# Fitting a minibinder to an archaeal NifU domain

The target was the NIF system FeS cluster assembly NifU N-terminal domain-containing protein from Candidatus Lokiarchaeota.

Target sequence: MLTLKRLKIGVDIKLDEKKDSFDEFVDNLQKQIIEQELEDYNEYIVNLFHDPKNWGKPKEYTVEEAYKGPCGDTMQFFLTIEDGVIKDAHFITDGCGASVATGSQTTLLIKSKLVDEVKKLTPEEIDEALHGLPDDHKHCAELAVRTLRKAIEKYTTHK

Starting binder, 90 residues: SEKEKAKKRFEELSKKNQEKLEEIYKKYPGMSIKERIESLEEYIEALKELFKELINSEAFDELNEEYFGVHQDILILEKLIKILEEKLNQ

The binder's third helix supplied most of the starting interface. It crossed the target's loops around Trp55 and Asp94, touched the strand residue Ile92, and continued along a target helix bearing Leu29, Ile33 and Glu37. Every structure and binding effect described here was computed, not measured.

Each round altered the current lead, initially the starting binder. Substituted residues always belong to the binder.

## Around the target's Trp55 and Ile92

Round 1 put leucine in place of Phe51, serine in place of Asn64, isoleucine in place of Tyr67 and glutamate in place of Leu80. Predicted binding was about the same. Leu51 lost the target's Asp94, while Ile67 left Ile92 and only grazed Trp55. Ser64 kept the hydrogen bonds to the target's Trp55 and Lys57, and Glu80 added one to Gln32, so gains may have offset losses.

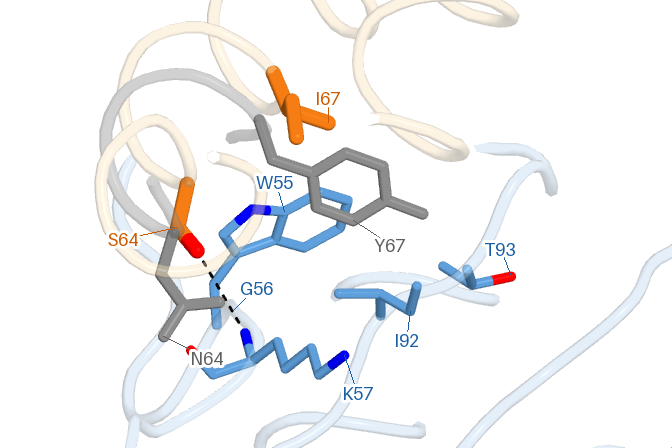
Serine in place of Asn64 and isoleucine in place of Tyr67 near the target's Trp55, Lys57 and Ile92, with old side chains gray, new ones orange and target residues blue. In every panel, a dashed line is a polar contact in that particular model; a bond that most other predictions lack is treated as absent in the text.

Round 2 tried threonine in place of Ile55, and predicted affinity held steady. The smaller, more polar side chain lost hold of the target's Ile92, suggesting that this contact contributed little.

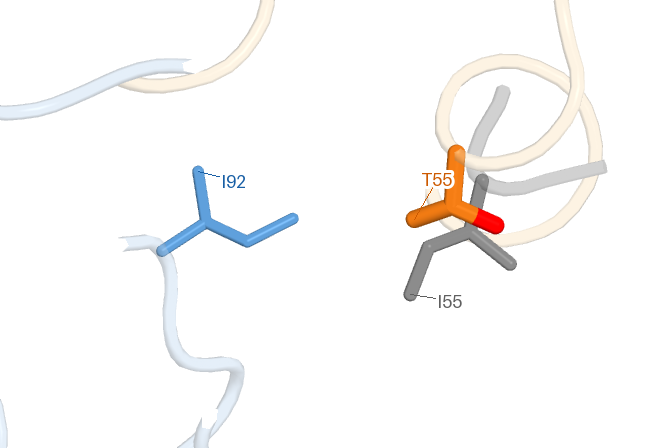
Threonine in place of Ile55, with the target's Ile92.

## The target's N-terminal region and Gly95 loop

With phenylalanine in place of Tyr28 in round 3, predicted binding hardly changed. The binder shifted, but either ring lay against the target's Phe25, so the hydroxyl seemed dispensable.

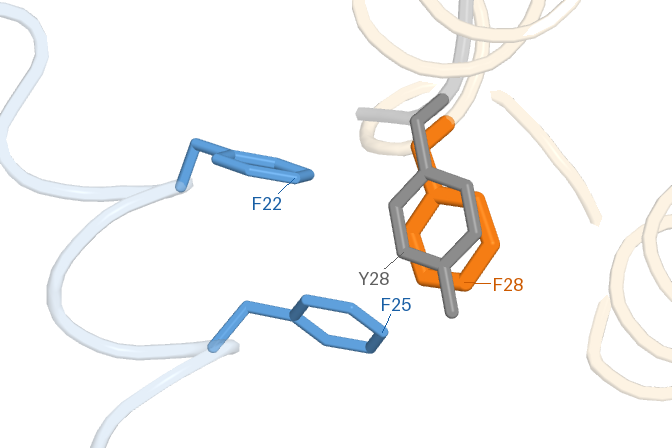
Phenylalanine in place of Tyr28, with the target's Phe22 and Phe25.

Round 4 combined methionine in place of Leu21, tryptophan in place of Tyr67, and leucine in place of both Phe68 and Asp73. Predicted affinity stayed level. In a shifted pose, Met21 reached the target's Phe22, Trp67 kept Trp55 but lost Ile92, and Leu68 retained Pro52 and Trp55. Leu73 traded hydrogen bonds to the target's backbone at Thr3 and Leu4 for nonpolar contact with Leu7 and Ile9.

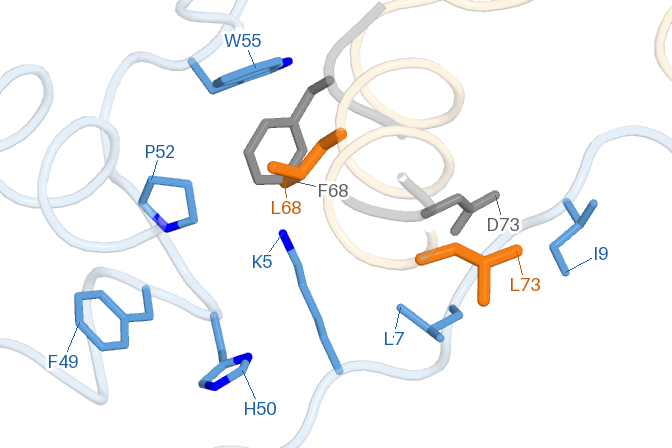
Leucine in place of Phe68 and Asp73, with the target's Leu7, Ile9, Pro52 and Trp55.

Arginine in place of Gln18, in round 5, left predicted binding much as it was. Neither side chain engaged the target consistently.

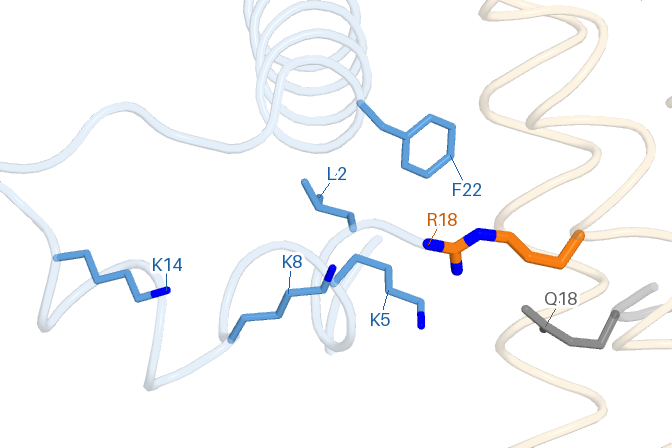
Arginine in place of Gln18, with the target's Lys5, Lys8 and Phe22.

Round 6 introduced arginine in place of both Glu65 and Lys79, phenylalanine in place of Leu75 and threonine in place of Ile76. Predicted affinity was essentially unchanged. Phe75 touched the target's Gly95 as well as Cys96, Thr76 still met Ile33, and Arg65 found no partner. Arg79 exchanged a salt bridge with the target's Glu37 for a hydrogen bond to Gln36.

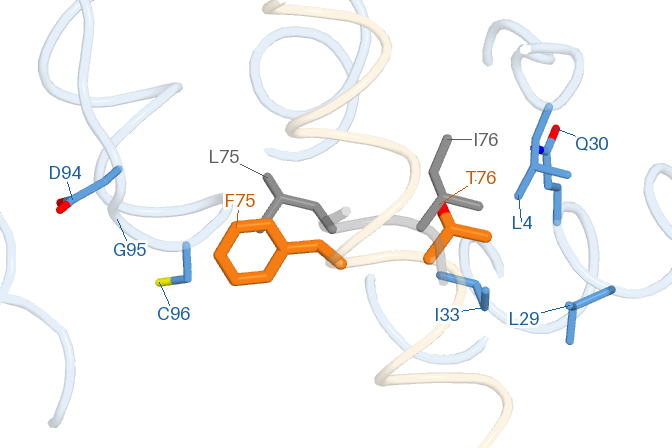
Threonine in place of Ile76 and phenylalanine in place of Leu75, with the target's Ile33, Gly95 and Cys96.

Round 7 put lysine in place of Tyr25, glutamate in place of His71, phenylalanine in place of Asp73 and arginine in place of Leu75. Predicted binding was far weaker, and the starting binder remained the current lead. No reliable arrangement of the complex emerged, so new contacts could not be read. His71 had lain against the target's Asp94, where glutamate might be repelled, but no single substitution could be blamed.

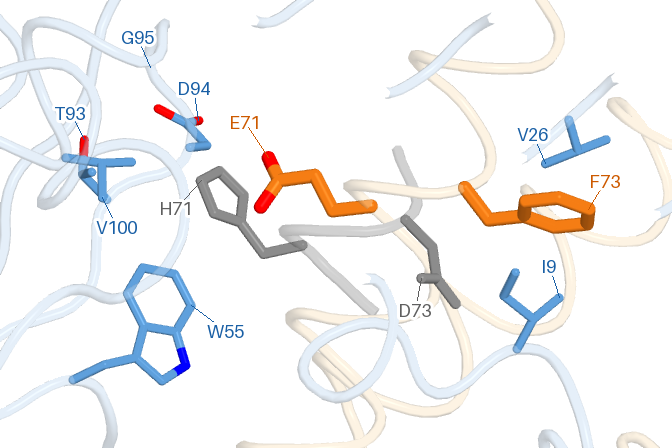
Phenylalanine in place of Asp73 and glutamate in place of His71, with the target's Ile9, Trp55 and Asp94.

## The binder's third helix and its neighbours

Round 8 tried leucine in place of Tyr67. Predicted affinity rose sharply, and this variant became the current lead. Leucine touched the target's Trp55 and Ile92 just as tyrosine had, so the contacts alone did not explain the gain. Its compact, nonpolar shape may have fitted better there. Isoleucine and tryptophan had both lost Ile92, although neither was tested alone.

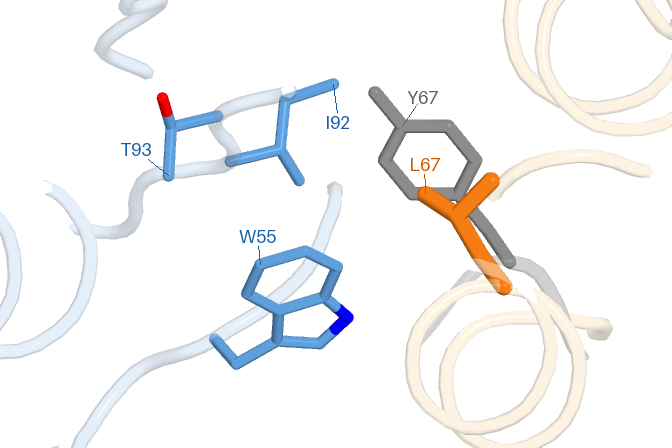
Leucine in place of Tyr67, with the target's Trp55, Ile92 and Thr93.

In round 9, glutamate in place of Lys87 made no real difference to predicted binding. The charge reversal fell at a position with no lasting target contact before or after.

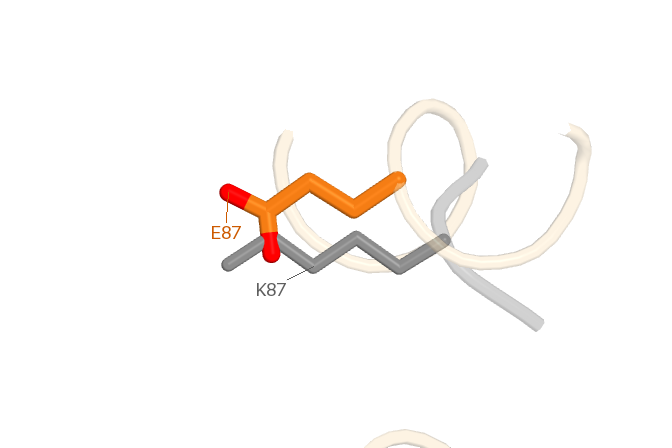
Glutamate in place of Lys87, with no target residue near enough to draw.

Round 10 brought tyrosine in place of Leu21, histidine in place of Tyr28, isoleucine in place of His71 and valine in place of Asp73. Predicted affinity fell steeply. Ile71 and Val73 gave up hydrogen bonds to the target's backbone at Gly95 and Thr3, respectively. Tyr21 met the target's Leu4 and Phe22 and His28 stayed unengaged, while the binder moved and its Leu67 lost both partners. Any of these changes could have contributed.

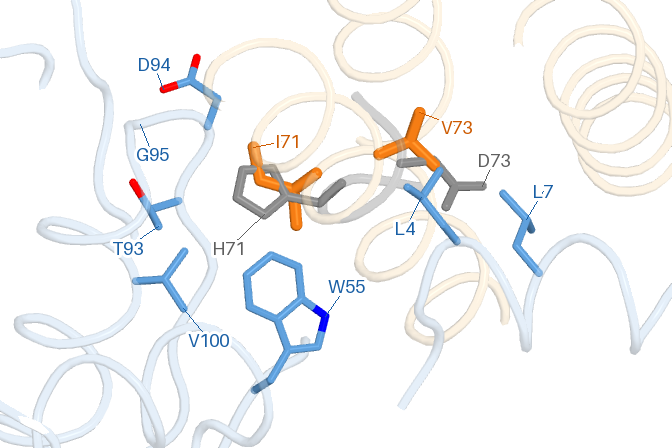
Isoleucine in place of His71 and valine in place of Asp73, with the target's Leu4, Trp55, Asp94 and Gly95.

Round 11 tested methionine in place of His71 alone, and predicted binding was much weaker. In an altered pose, methionine kept the target's Trp55 and reached Val100, but lost Asp94 and the hydrogen bond to Gly95. Histidine probably suited this spot because its ring could both pack and donate a hydrogen bond, a combination that glutamate and isoleucine also lacked.

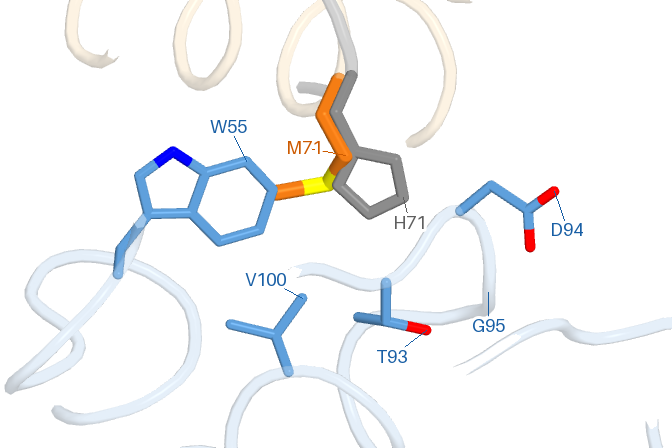
Methionine in place of His71, with the target's Trp55, Asp94, Gly95 and Val100.

Round 12 combined tyrosine in place of Leu21, aspartate in place of Tyr25, serine in place of Phe51 and alanine in place of Phe68. A large fall in predicted affinity followed. The binder shifted, and Tyr21 and Asp25 gained hydrogen bonds to the target's Asp23. However, Ser51 lost the target's Asp94 and Ala68 lost Trp55. Removing the aromatic rings may have cost more packing than the new bonds repaid, though their effects were not separated.

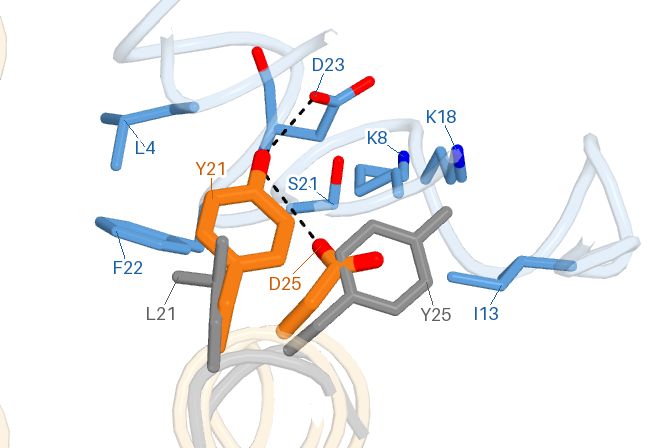
Aspartate in place of Tyr25 and tyrosine in place of Leu21 near the target's Phe22 and Asp23, with the old binder laid onto the new pose.

Round 13 put leucine in place of Phe60. Predicted binding was stronger, and the substitution joined Leu67 in the current lead. Leu60 kept the target's Lys57 but released Ile92, which the binder's Ile55 picked up as the pose adjusted. The smaller side chain may have let the helices settle more comfortably.

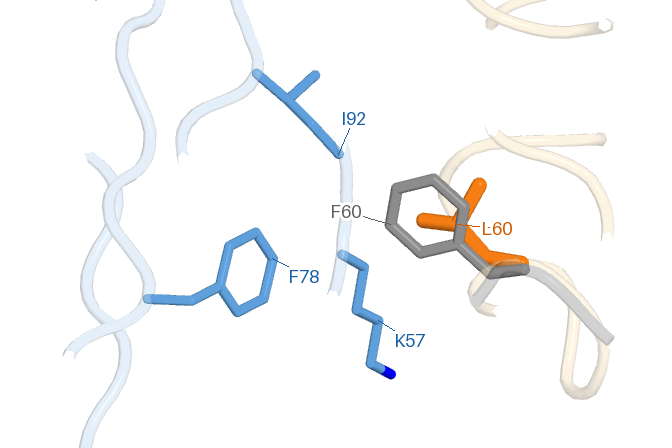
Leucine in place of Phe60, with the target's Lys57, Phe78 and Ile92.

## The target's helical surface

Isoleucine in place of Leu80, in round 14, left predicted affinity about where it was. Leu80 had no steady partner in the current lead. Isoleucine reached the target's Leu29 in a shifted pose, apparently to little effect.

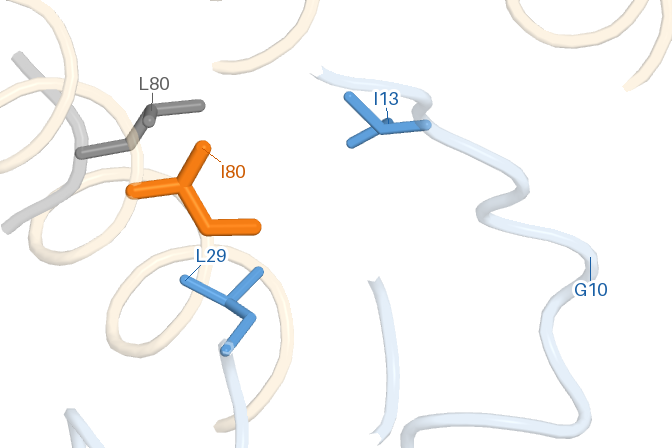
Isoleucine in place of Leu80, with the target's Gly10, Ile13 and Leu29.

Round 15 returned to phenylalanine in place of Tyr28, again with similar predicted binding. This time neither ring held on to the target. The binder moved, and its Ile76 lost the target's Ile33.

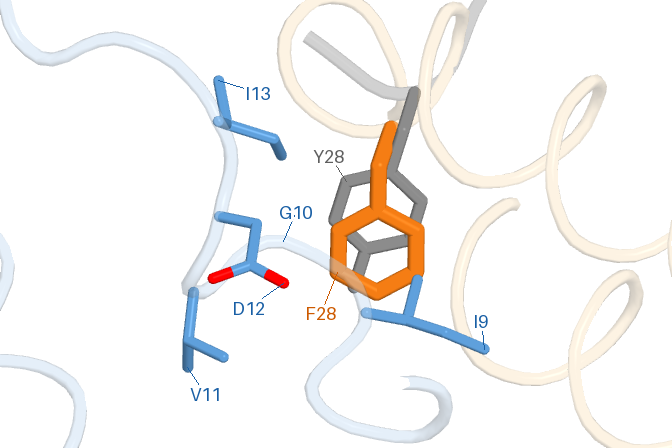
Phenylalanine in place of Tyr28, with the target's Ile9 through Ile13.

With leucine in place of Ile76 in round 16, predicted affinity scarcely moved. The side chain left the target's Leu7 and Ile33 for Leu4, Leu29 and Gln30, plausibly an even exchange of packing.

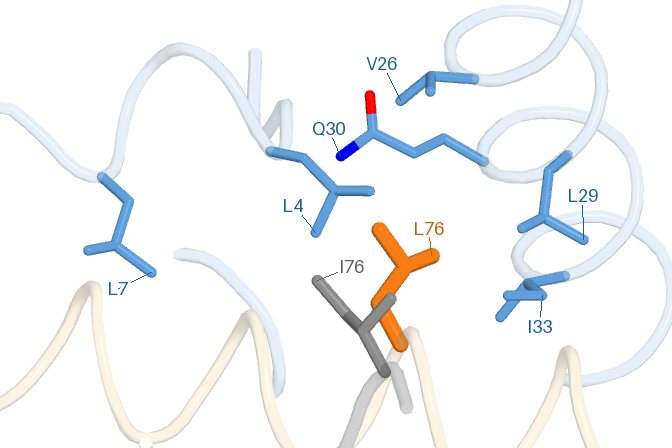
Leucine in place of Ile76, with the target's Leu4, Leu7, Leu29, Gln30 and Ile33.

Round 17 combined lysine in place of Tyr25, phenylalanine in place of Tyr28, leucine in place of Ile76 and glutamate in place of Lys87. Predicted affinity rose, and all four entered the current lead. Where the tyrosines had been unengaged, Lys25 lay on the target's Phe22 and formed a salt bridge with Asp23, and Phe28 covered Ser21, Phe22 and Phe25. Leu76 only brushed the target, and Glu87 stayed free. The repositioned binder also paired its Arg36 with the target's Asp20.

The other three substitutions had each been neutral alone, which hinted at Lys25. Yet lysine was never tested by itself and had also appeared in round 7, so the gain could be assigned only to the combination.

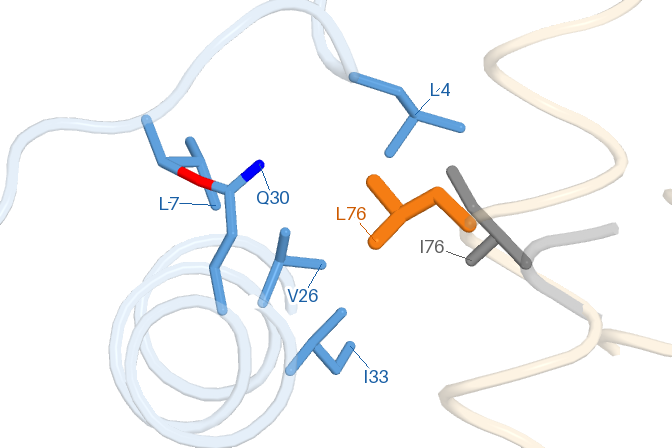
Leucine in place of Ile76, with the target's Leu4, Val26, Gln30 and Ile33.

Round 18 tried methionine in place of Gln72. Predicted binding was comparable, and the current lead stood. Methionine lost the hydrogen bond to the backbone of the target's Phe49 but rested against Phe49 and His50, perhaps in compensation. The binder's Pro29 and Arg36 also parted from the target's Asp20.

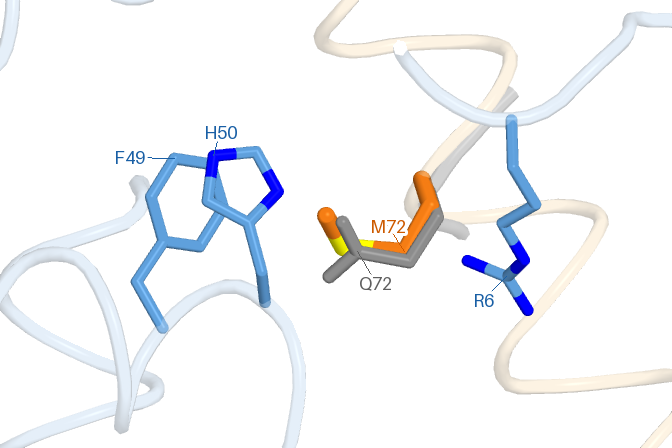
Methionine in place of Gln72, with the target's Arg6, Phe49 and His50.

## The whole interface

The best design carried Lys25, Phe28, Leu60, Leu67, Leu76 and Glu87. Its predicted binding was far stronger than the starting binder's, and its interface was modelled with confidence.

Final binder: SEKEKAKKRFEELSKKNQEKLEEIKKKFPGMSIKERIESLEEYIEALKELFKELINSEALDELNEELFGVHQDILLLEKLIKILEEELNQ

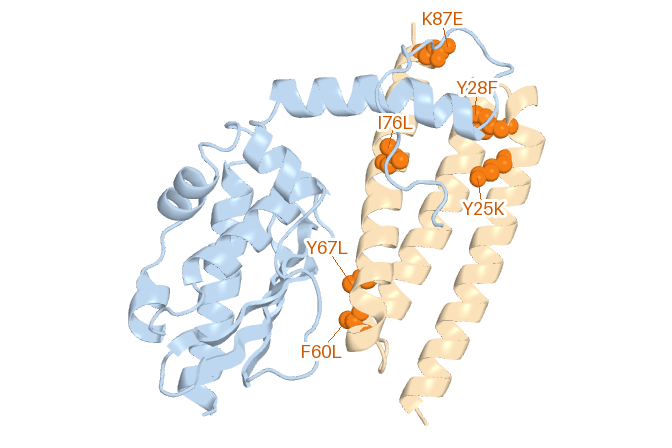
The final complex, with the target pale blue, the binder pale orange and side chains that differ from the start as orange spheres.

The predictions favored a binder centered on the target's Trp55, Ile92 and Gly95 loop. The clearest preferences were for leucine over the original aromatic residues at binder positions 67 and 60, and for histidine at 71, hydrogen-bonded to the target's backbone. As part of a combination, they also favored lysine at 25 and phenylalanine at 28, facing the target's acidic and aromatic patch around Phe22 and Asp23. Binder positions 18, 55, 72, 76, 80 and 87 tolerated the single substitutions tried. The predictions argued against replacing His71 and, less certainly, against cutting both Phe51 and Phe68 down to small side chains.